Substitutions in a minibinder against an archaeal dephospho-CoA kinase

A phenylalanine near the C-terminus marked the modelled binding site on the GTP-dependent dephospho-CoA kinase of Hyperthermus butylicus, where two helices presented leucines bordered by polar and charged residues. All structures and binding effects described here were predicted by computation, and none was measured.

Target sequence: MYHLFHSRLCLPQGLRSLLAQRMPAAKLLPNDSAVAAYARHRRVVAVGDRVSETLIRHGVKPWVMVFDCVEARRDKTCPSIPEGYAILRTRNERSTVEPGAVEVIRKALRQGHTVVRVDGEEDLLALPALLYGDVGSVVLYGLPGKGVVAAAVNREAKLLAMRVLEFFEPC

Starting binder sequence: SPKRELYDYLADNKEEWYLMTEEELFQLQDRFFKILEELDNAGDMELLQQTMEVIWEIFAVFIEKYFKSMAQ

Predicted structure:
Amino acid sequence: MYHLFHSRLCLPQGLRSLLAQRMPAAKLLPNDSAVAAYARHRRVVAVGDRVSETLIRHGVKPWVMVFDCVEARRDKTCPSIPEGYAILRTRNERSTVEPGAVEVIRKALRQGHTVVRVDGEEDLLALPALLYGDVGSVVLYGLPGKGVVAAAVNREAKLLAMRVLEFFEPC
Amino acid sequence: SPKRELYDYLADNKEEWYLMTEEELFQLQDRFFKILEELDNAGDMELLQQTMEVIWEIFAVFIEKYFKSMAQ
């Protein structure tokens, strides 16, 4: 395979525009009720404060939640963490995928029932979640103004995630 | 015009994408990423969206080719 994460990866501007779109073959879930219904009875990796909060509010316990809470220091509160969940912490700068953050994501995916608290920005960590997630699980992440994307983890999604990451630049 | 050239290239080249190597597809996508950046900076939202669709289609072709080559 590849040593994709031997250094920090930076998102190029053109790829940022692309990633603001729904990934091919992923579902777009238009509202909280749809998100909760889709997530029920699936192994979910939730990436983002808002999608995590939606799931918890509807009684859905994700396999892994990844959120930053940093921007909640104004008026927002962090999603409630279910009893028994482990909490891992990592740093991930805006517009990057940090090798340390990837290793924390991998650990969370292996153990489950784990929250990854991110100092910085977590949204690009959906890519490692797809790459290293168990086949049959689903990654949920938000698209601002559009809803929640549900990306099934399968061999095609893993290849796509890897290929997308190959366009990132070491920095 | 770059817009017309982009459309003509897309209309004629999908079968050619299937014939390209992984590296050729990567180089093609890199060219479209540069075009996308220029369109984003210029604020041309309609062609921006069409170009993003092209880039996603090239990813889809890459994935299809990859798994077909492994199945055969």

The 72-residue binder laid its third helix against that phenylalanine, target Phe167, and against target Gln13 and Gly14. Its fourth helix covered target Leu18, Leu159 and Leu160. Each mutant of the binder was built on and compared with the baseline, the best design up to that point, and its substitutions were kept only where stated.

Mutant 1 combined Ile55 to Phe, Trp56 to Phe, Phe62 to Tyr and Phe67 to Lys, and was predicted to bind far worse. The original fourth-helix residues had contacted a strip running from target Leu18 to Arg155. No reliable complex emerged, so the cause was unresolved.

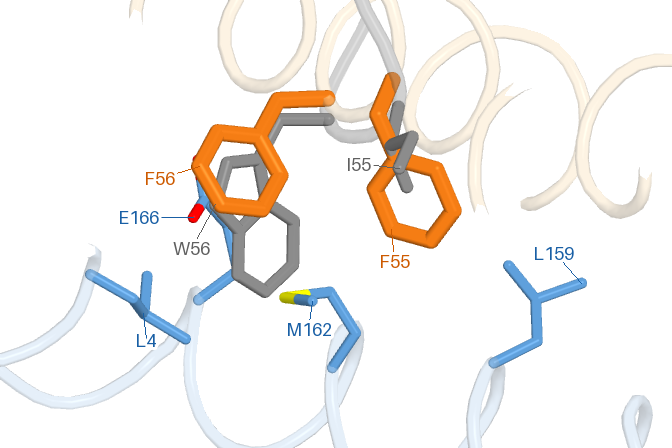
Trp56 to Phe and Ile55 to Phe, with the old binder overlaid on the new pose, old side chains gray, new ones orange, and target Leu159, Met162 and Glu166 blue. Each close-up shows one of several predicted models, with close polar atoms joined by dashes; the text follows the consensus of the predictions, so the two can differ.

Mutant 2, with Phe33 to Asp, Glu37 to Tyr, Met52 to Tyr and Phe59 to Tyr, was predicted to be severely damaging. Binder Phe33 and Phe59 had both touched target Leu18 and Phe167. Polar groups may have suited that greasy surface poorly, although the new placement was uncertain.

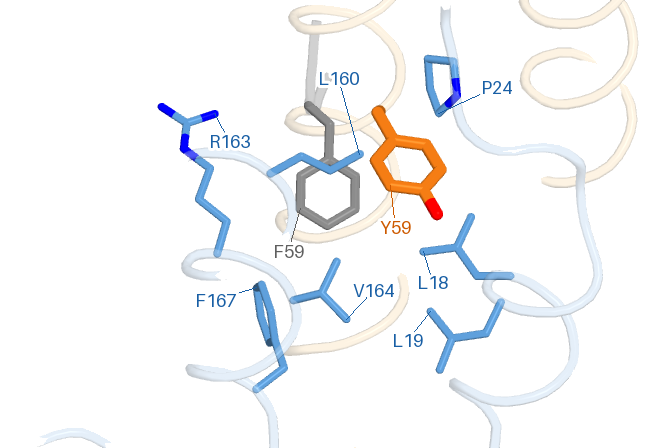
Phe59 to Tyr, with target Leu160, Val164 and Phe167.

In mutant 3, Phe33 to Ile, Leu48 to Lys and Tyr66 to Ile were predicted to improve binding, and all entered the baseline. Ile33 kept target Gly14, Leu15 and Phe167 but released Leu18, Lys48 grazed target Ser17, and Ile66 stayed on target Leu159. Branched aliphatic residues apparently sufficed in place of both rings, but these contacts did not explain the gain.

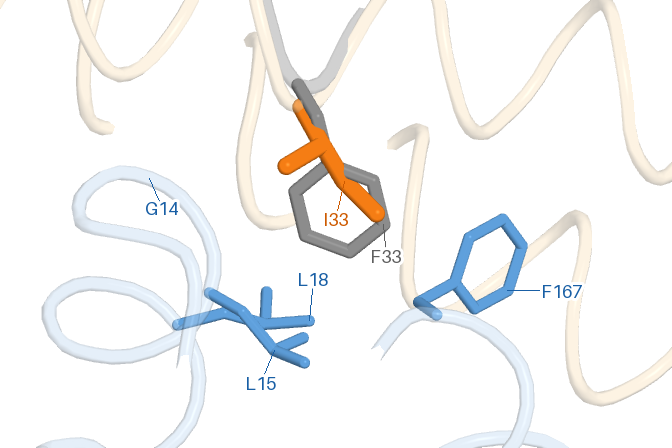
Phe33 to Ile, with target Gly14, Leu15, Leu18 and Phe167.

Mutant 4 carried Phe26 to Lys, Trp56 to Phe, Phe62 to Tyr and Phe67 to Lys, a set expected to hurt greatly. It could not be placed reliably. In the baseline, Trp56 lay against target Leu18 and Pro24 and hydrogen-bonded to Gln21, a bond that a phenylalanine ring could not supply.

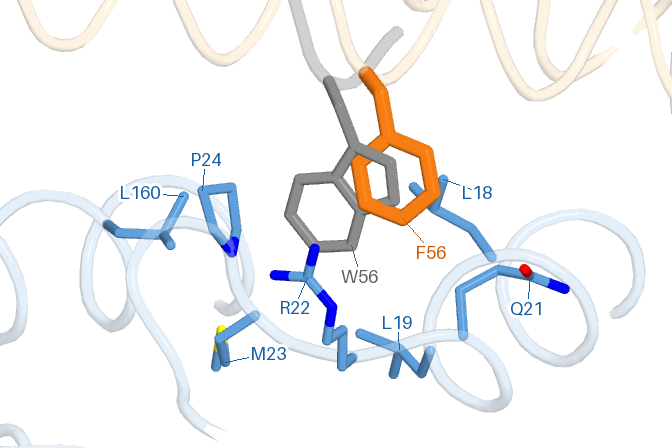
Trp56 to Phe, with target Leu18, Gln21 and Pro24.

Leu36 to Val, Phe59 to Tyr, Ile63 to Phe and Met70 to Trp, in mutant 5, were predicted to impair binding sharply. Binder Phe59 and Ile63 had shared target Leu160. Extra bulk or a buried hydroxyl may have disturbed this patch, but there was no dependable model to check.

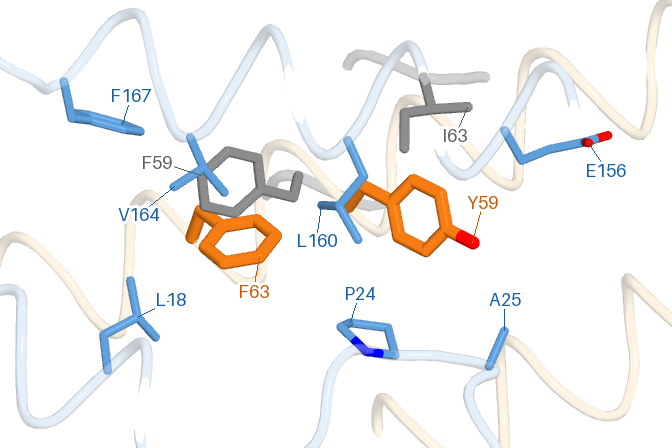
Phe59 to Tyr and Ile63 to Phe, with target Pro24, Leu160 and Val164.

Mutant 6 paired Glu37 to Gly with Phe62 to Tyr and was predicted to be tolerated, without gain. Glycine gave up most of the contact with target Gln13, while the tyrosine ring rested on target Arg163 as the phenylalanine had.

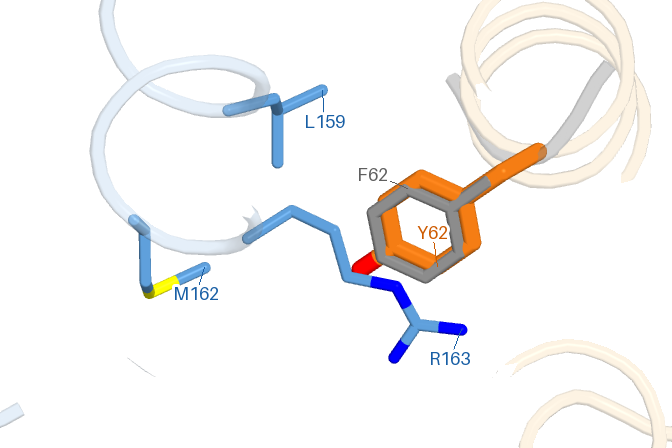
Phe62 to Tyr, with target Leu159, Met162 and Arg163.

Mutant 7 paired Glu37 to Gly with Phe67 to Lys, was predicted to be advantageous, and became the baseline. Phe67 had leaned on target Arg155, Glu156 and Leu159, a largely charged edge where lysine now formed a salt bridge with Glu156. That pairing plausibly explained the gain, since Gly37 hardly reached the target, although neither substitution was tested alone.

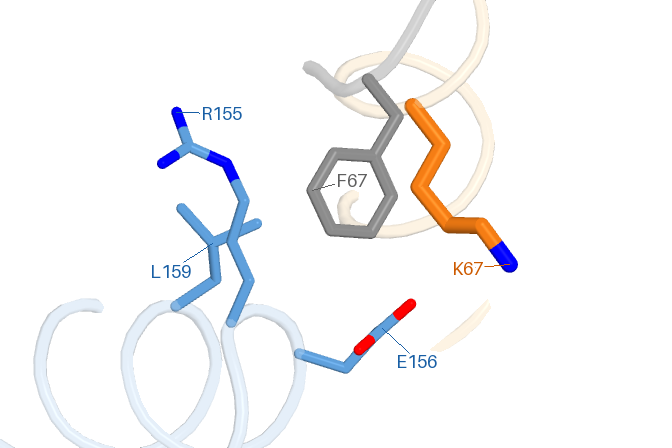
Phe67 to Lys, with target Arg155, Glu156 and Leu159.

Mutant 8 introduced Phe32 to Leu, Leu36 to Ile, Ile55 to Phe and Phe62 to Tyr, and was predicted to bind better, replacing the baseline. Position 32 made no lasting target contact. Ile36 kept target Gly14 and Leu18 but lost Ser17, Phe55 remained on target Leu18, and Tyr62 on target Arg163. A closer fit around that leucine was possible, but no single substitution could be credited.

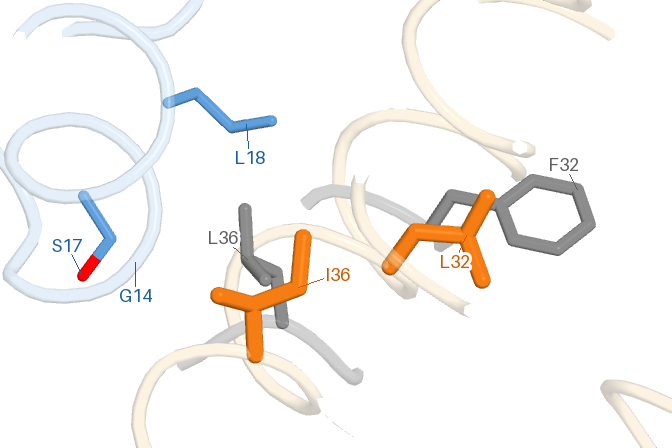
Leu36 to Ile and Phe32 to Leu, with target Gly14, Ser17 and Leu18.

In mutant 9, Lys34 to His, Gln49 to His and Trp56 to Leu were predicted to be highly damaging. Lys34 had lacked a stable partner, whereas Gln49 and Trp56 had both hydrogen-bonded to target Gln21. Disrupting those bonds may have been why no convincing complex formed.

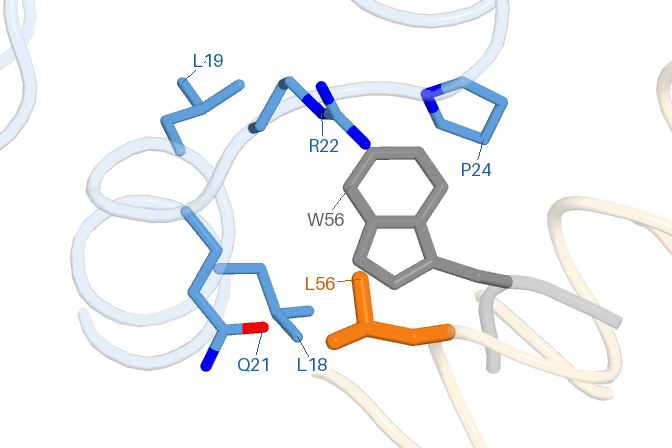
Trp56 to Leu, with target Leu18, Gln21 and Pro24.

Mutant 10, with Asp30 to Tyr and Phe59 to Ile, was predicted to bind about as well as the baseline. The smaller Ile59 touched target Leu160 and Arg163 but lost Pro24, Val164 and Phe167. Tyr30 settled on target Phe167, which aspartate had only brushed, and hydrogen-bonded to Glu169, perhaps compensating.

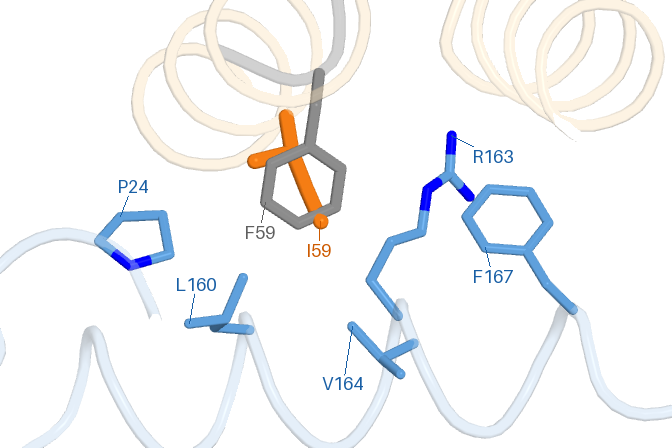
Phe59 to Ile, with target Pro24, Leu160, Arg163, Val164 and Phe167.

Asp30 to Ser, Asp40 to Thr and Met52 to Val, in mutant 11, were expected to hurt. Position 30 remained marginal, and Thr40 lost the hydrogen bond to target Gln13. Methionine had spanned target Ser17, Leu18 and Gln21, whereas valine reached only Leu18, suggesting that length mattered there.

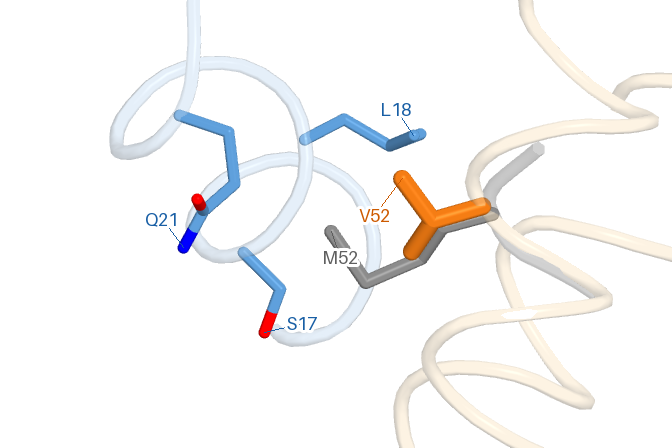
Met52 to Val, with target Ser17, Leu18 and Gln21.

Mutant 12 carried Ile36 to Leu, Gln49 to Ala and Trp56 to Leu, and was predicted to bind much worse. Its position on the target was undetermined. Leu36 had served in earlier baselines, so the likelier cause was removal of both side chains that bonded to target Gln21.

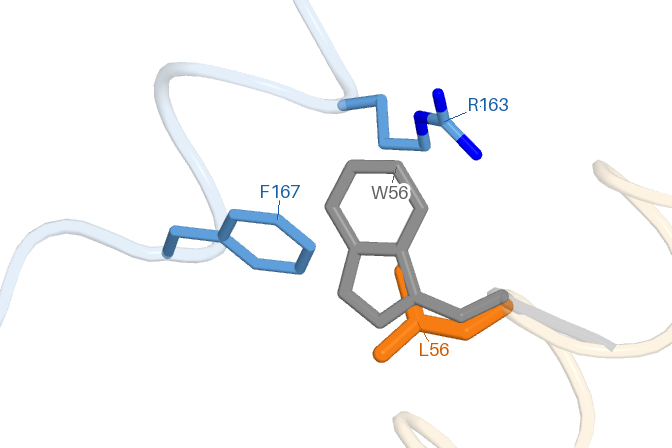
Trp56 to Leu, with the old binder overlaid on the new pose beside target Arg163 and Phe167.

In mutant 13, Gln29 to Phe, Ile33 to Tyr, Lys48 to Ser and Phe55 to Trp were predicted to impair binding severely. Gln29 and Ile33 had met target Phe167, and Phe55 target Leu18. Larger side chains might have crowded these contacts, though the model was too uncertain to tell.

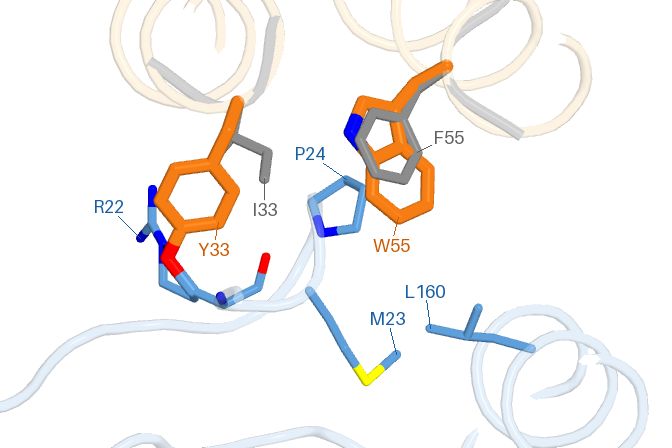
Ile33 to Tyr and Phe55 to Trp, with the old binder overlaid on the new pose beside target Arg22, Met23, Pro24 and Leu160.

Mutant 14 combined Gln29 to Leu, Asp30 to Lys and Trp56 to Asn, and was predicted to leave binding essentially unchanged. Leu29 and Lys30 both lay on target Phe167. Asn56 gave up target Leu18 and Pro24 yet preserved the hydrogen bond to Gln21, suggesting that this bond mattered more than the ring's bulk.

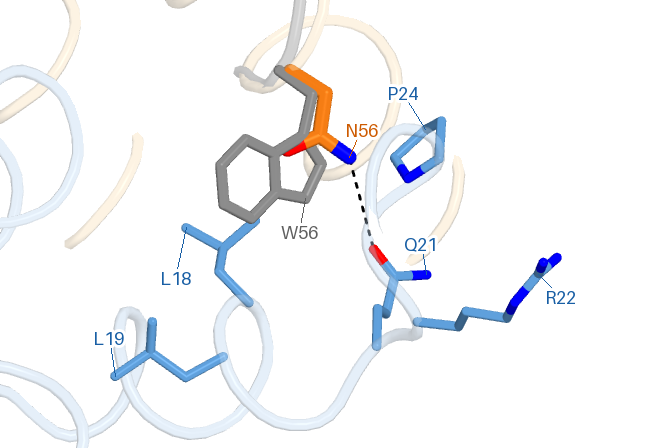
Trp56 to Asn, with target Leu18, Gln21 and Pro24.

Met52 to Gln and Trp56 to Asp, in mutant 15, were expected to hurt badly. No trustworthy arrangement was found. Both substitutions removed hydrophobic cover from target Leu18, and aspartate, unlike asparagine, carried a charge and had no side-chain donor for target Gln21.

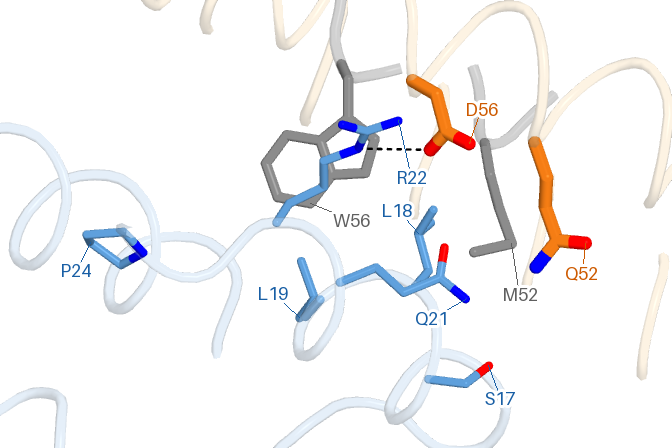
Trp56 to Asp and Met52 to Gln, with target Ser17, Leu18 and Gln21.

Mutant 16, with Gln29 to Met, Asp30 to Tyr, Phe55 to Tyr and Trp56 to Glu, was predicted to bind far worse. Met29 and Tyr30 contacted target Phe167, and Tyr55 stayed on target Leu18. Glu56 left target Leu18, Gln21 and Pro24 for a salt bridge with target Arg22, possibly a poor exchange.

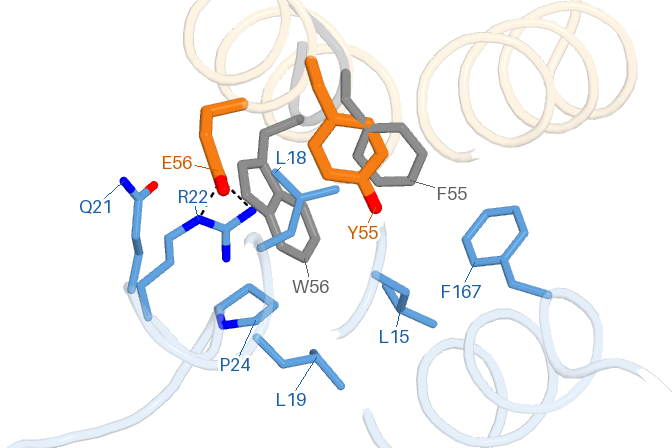
Trp56 to Glu and Phe55 to Tyr, with target Leu18, Gln21, Arg22 and Pro24.

In mutant 17, Lys34 to Tyr, Asp40 to His, Phe55 to Val and Tyr62 to Trp were predicted to be damaging. Tyr34 found no stable partner, Val55 kept target Leu18, and Trp62 spread from target Arg163 onto Leu159 and Met162. However, binder positions 40 and 41 lost their hydrogen bonds to target Gln13, as did Trp56 to target Gln21, which may have outweighed the added packing.

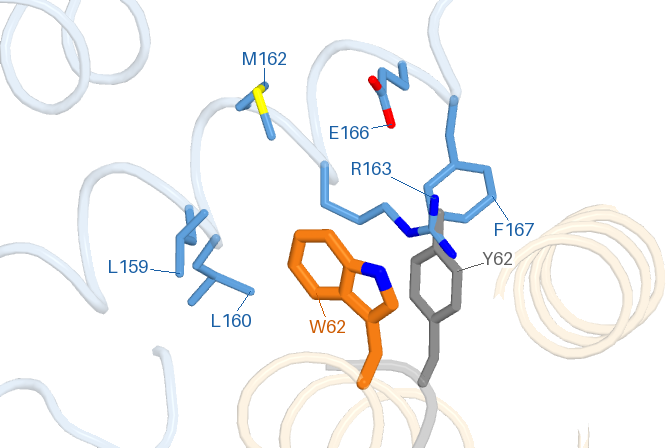
Tyr62 to Trp, with target Leu159, Met162 and Arg163.

Mutant 18 introduced Phe26 to Lys, Gln29 to Leu, Asn41 to Ser and Trp56 to Asn, and was predicted to be roughly neutral. Lys26 retained target Glu166 and Phe167 and bonded to the Glu166 backbone, while Leu29 stayed on target Phe167. Ser41 and Asn56 maintained the hydrogen bonds to target Gln13 and Gln21, respectively.

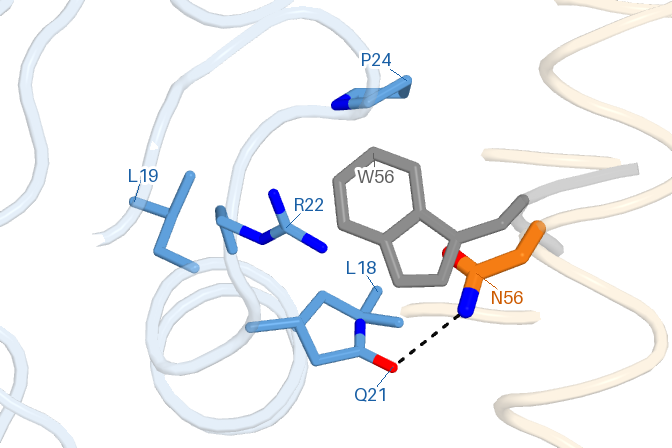
Trp56 to Asn, with target Leu18, Gln21, Arg22 and Pro24.

The best design overall was mutant 8, which included the substitutions of mutants 3 and 7. Its interface was modelled with confidence, and it was predicted to bind far better than the starting binder.

Final binder sequence: SPKRELYDYLADNKEEWYLMTEEELFQLQDRLIKIIGELDNAGDMELKQQTMEVFWEIFAVYIEKIKKSMAQ

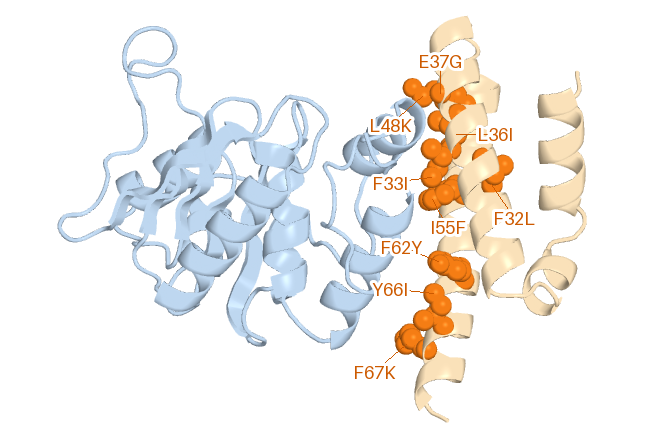
The final complex, with the target pale blue, the binder pale orange, and side chains that differ from the start as orange spheres.

Taken together, the predictions favored a hydrophobic center, with binder Ile33 and Phe59 on target Phe167, binder Ile36, Met52 and Phe55 around target Leu18, and binder Ile63 and Ile66 on target Leu159. At the rim they favored a ring at binder position 62 on target Arg163, Lys67 opposite target Glu156, and hydrogen-bonding side chains at positions 40 and 41 for target Gln13 and at 49 and 56 for target Gln21. Position 56 appeared to need a neutral donor, tryptophan or asparagine, although asparagine was only seen alongside Leu29. The predictions disfavored mutants with Phe, Leu, Asp or Glu at 56, Asp or Tyr at 33, Tyr at 59, or Val, Gln or Tyr at 52, though each of these was tested only in combination with other substitutions.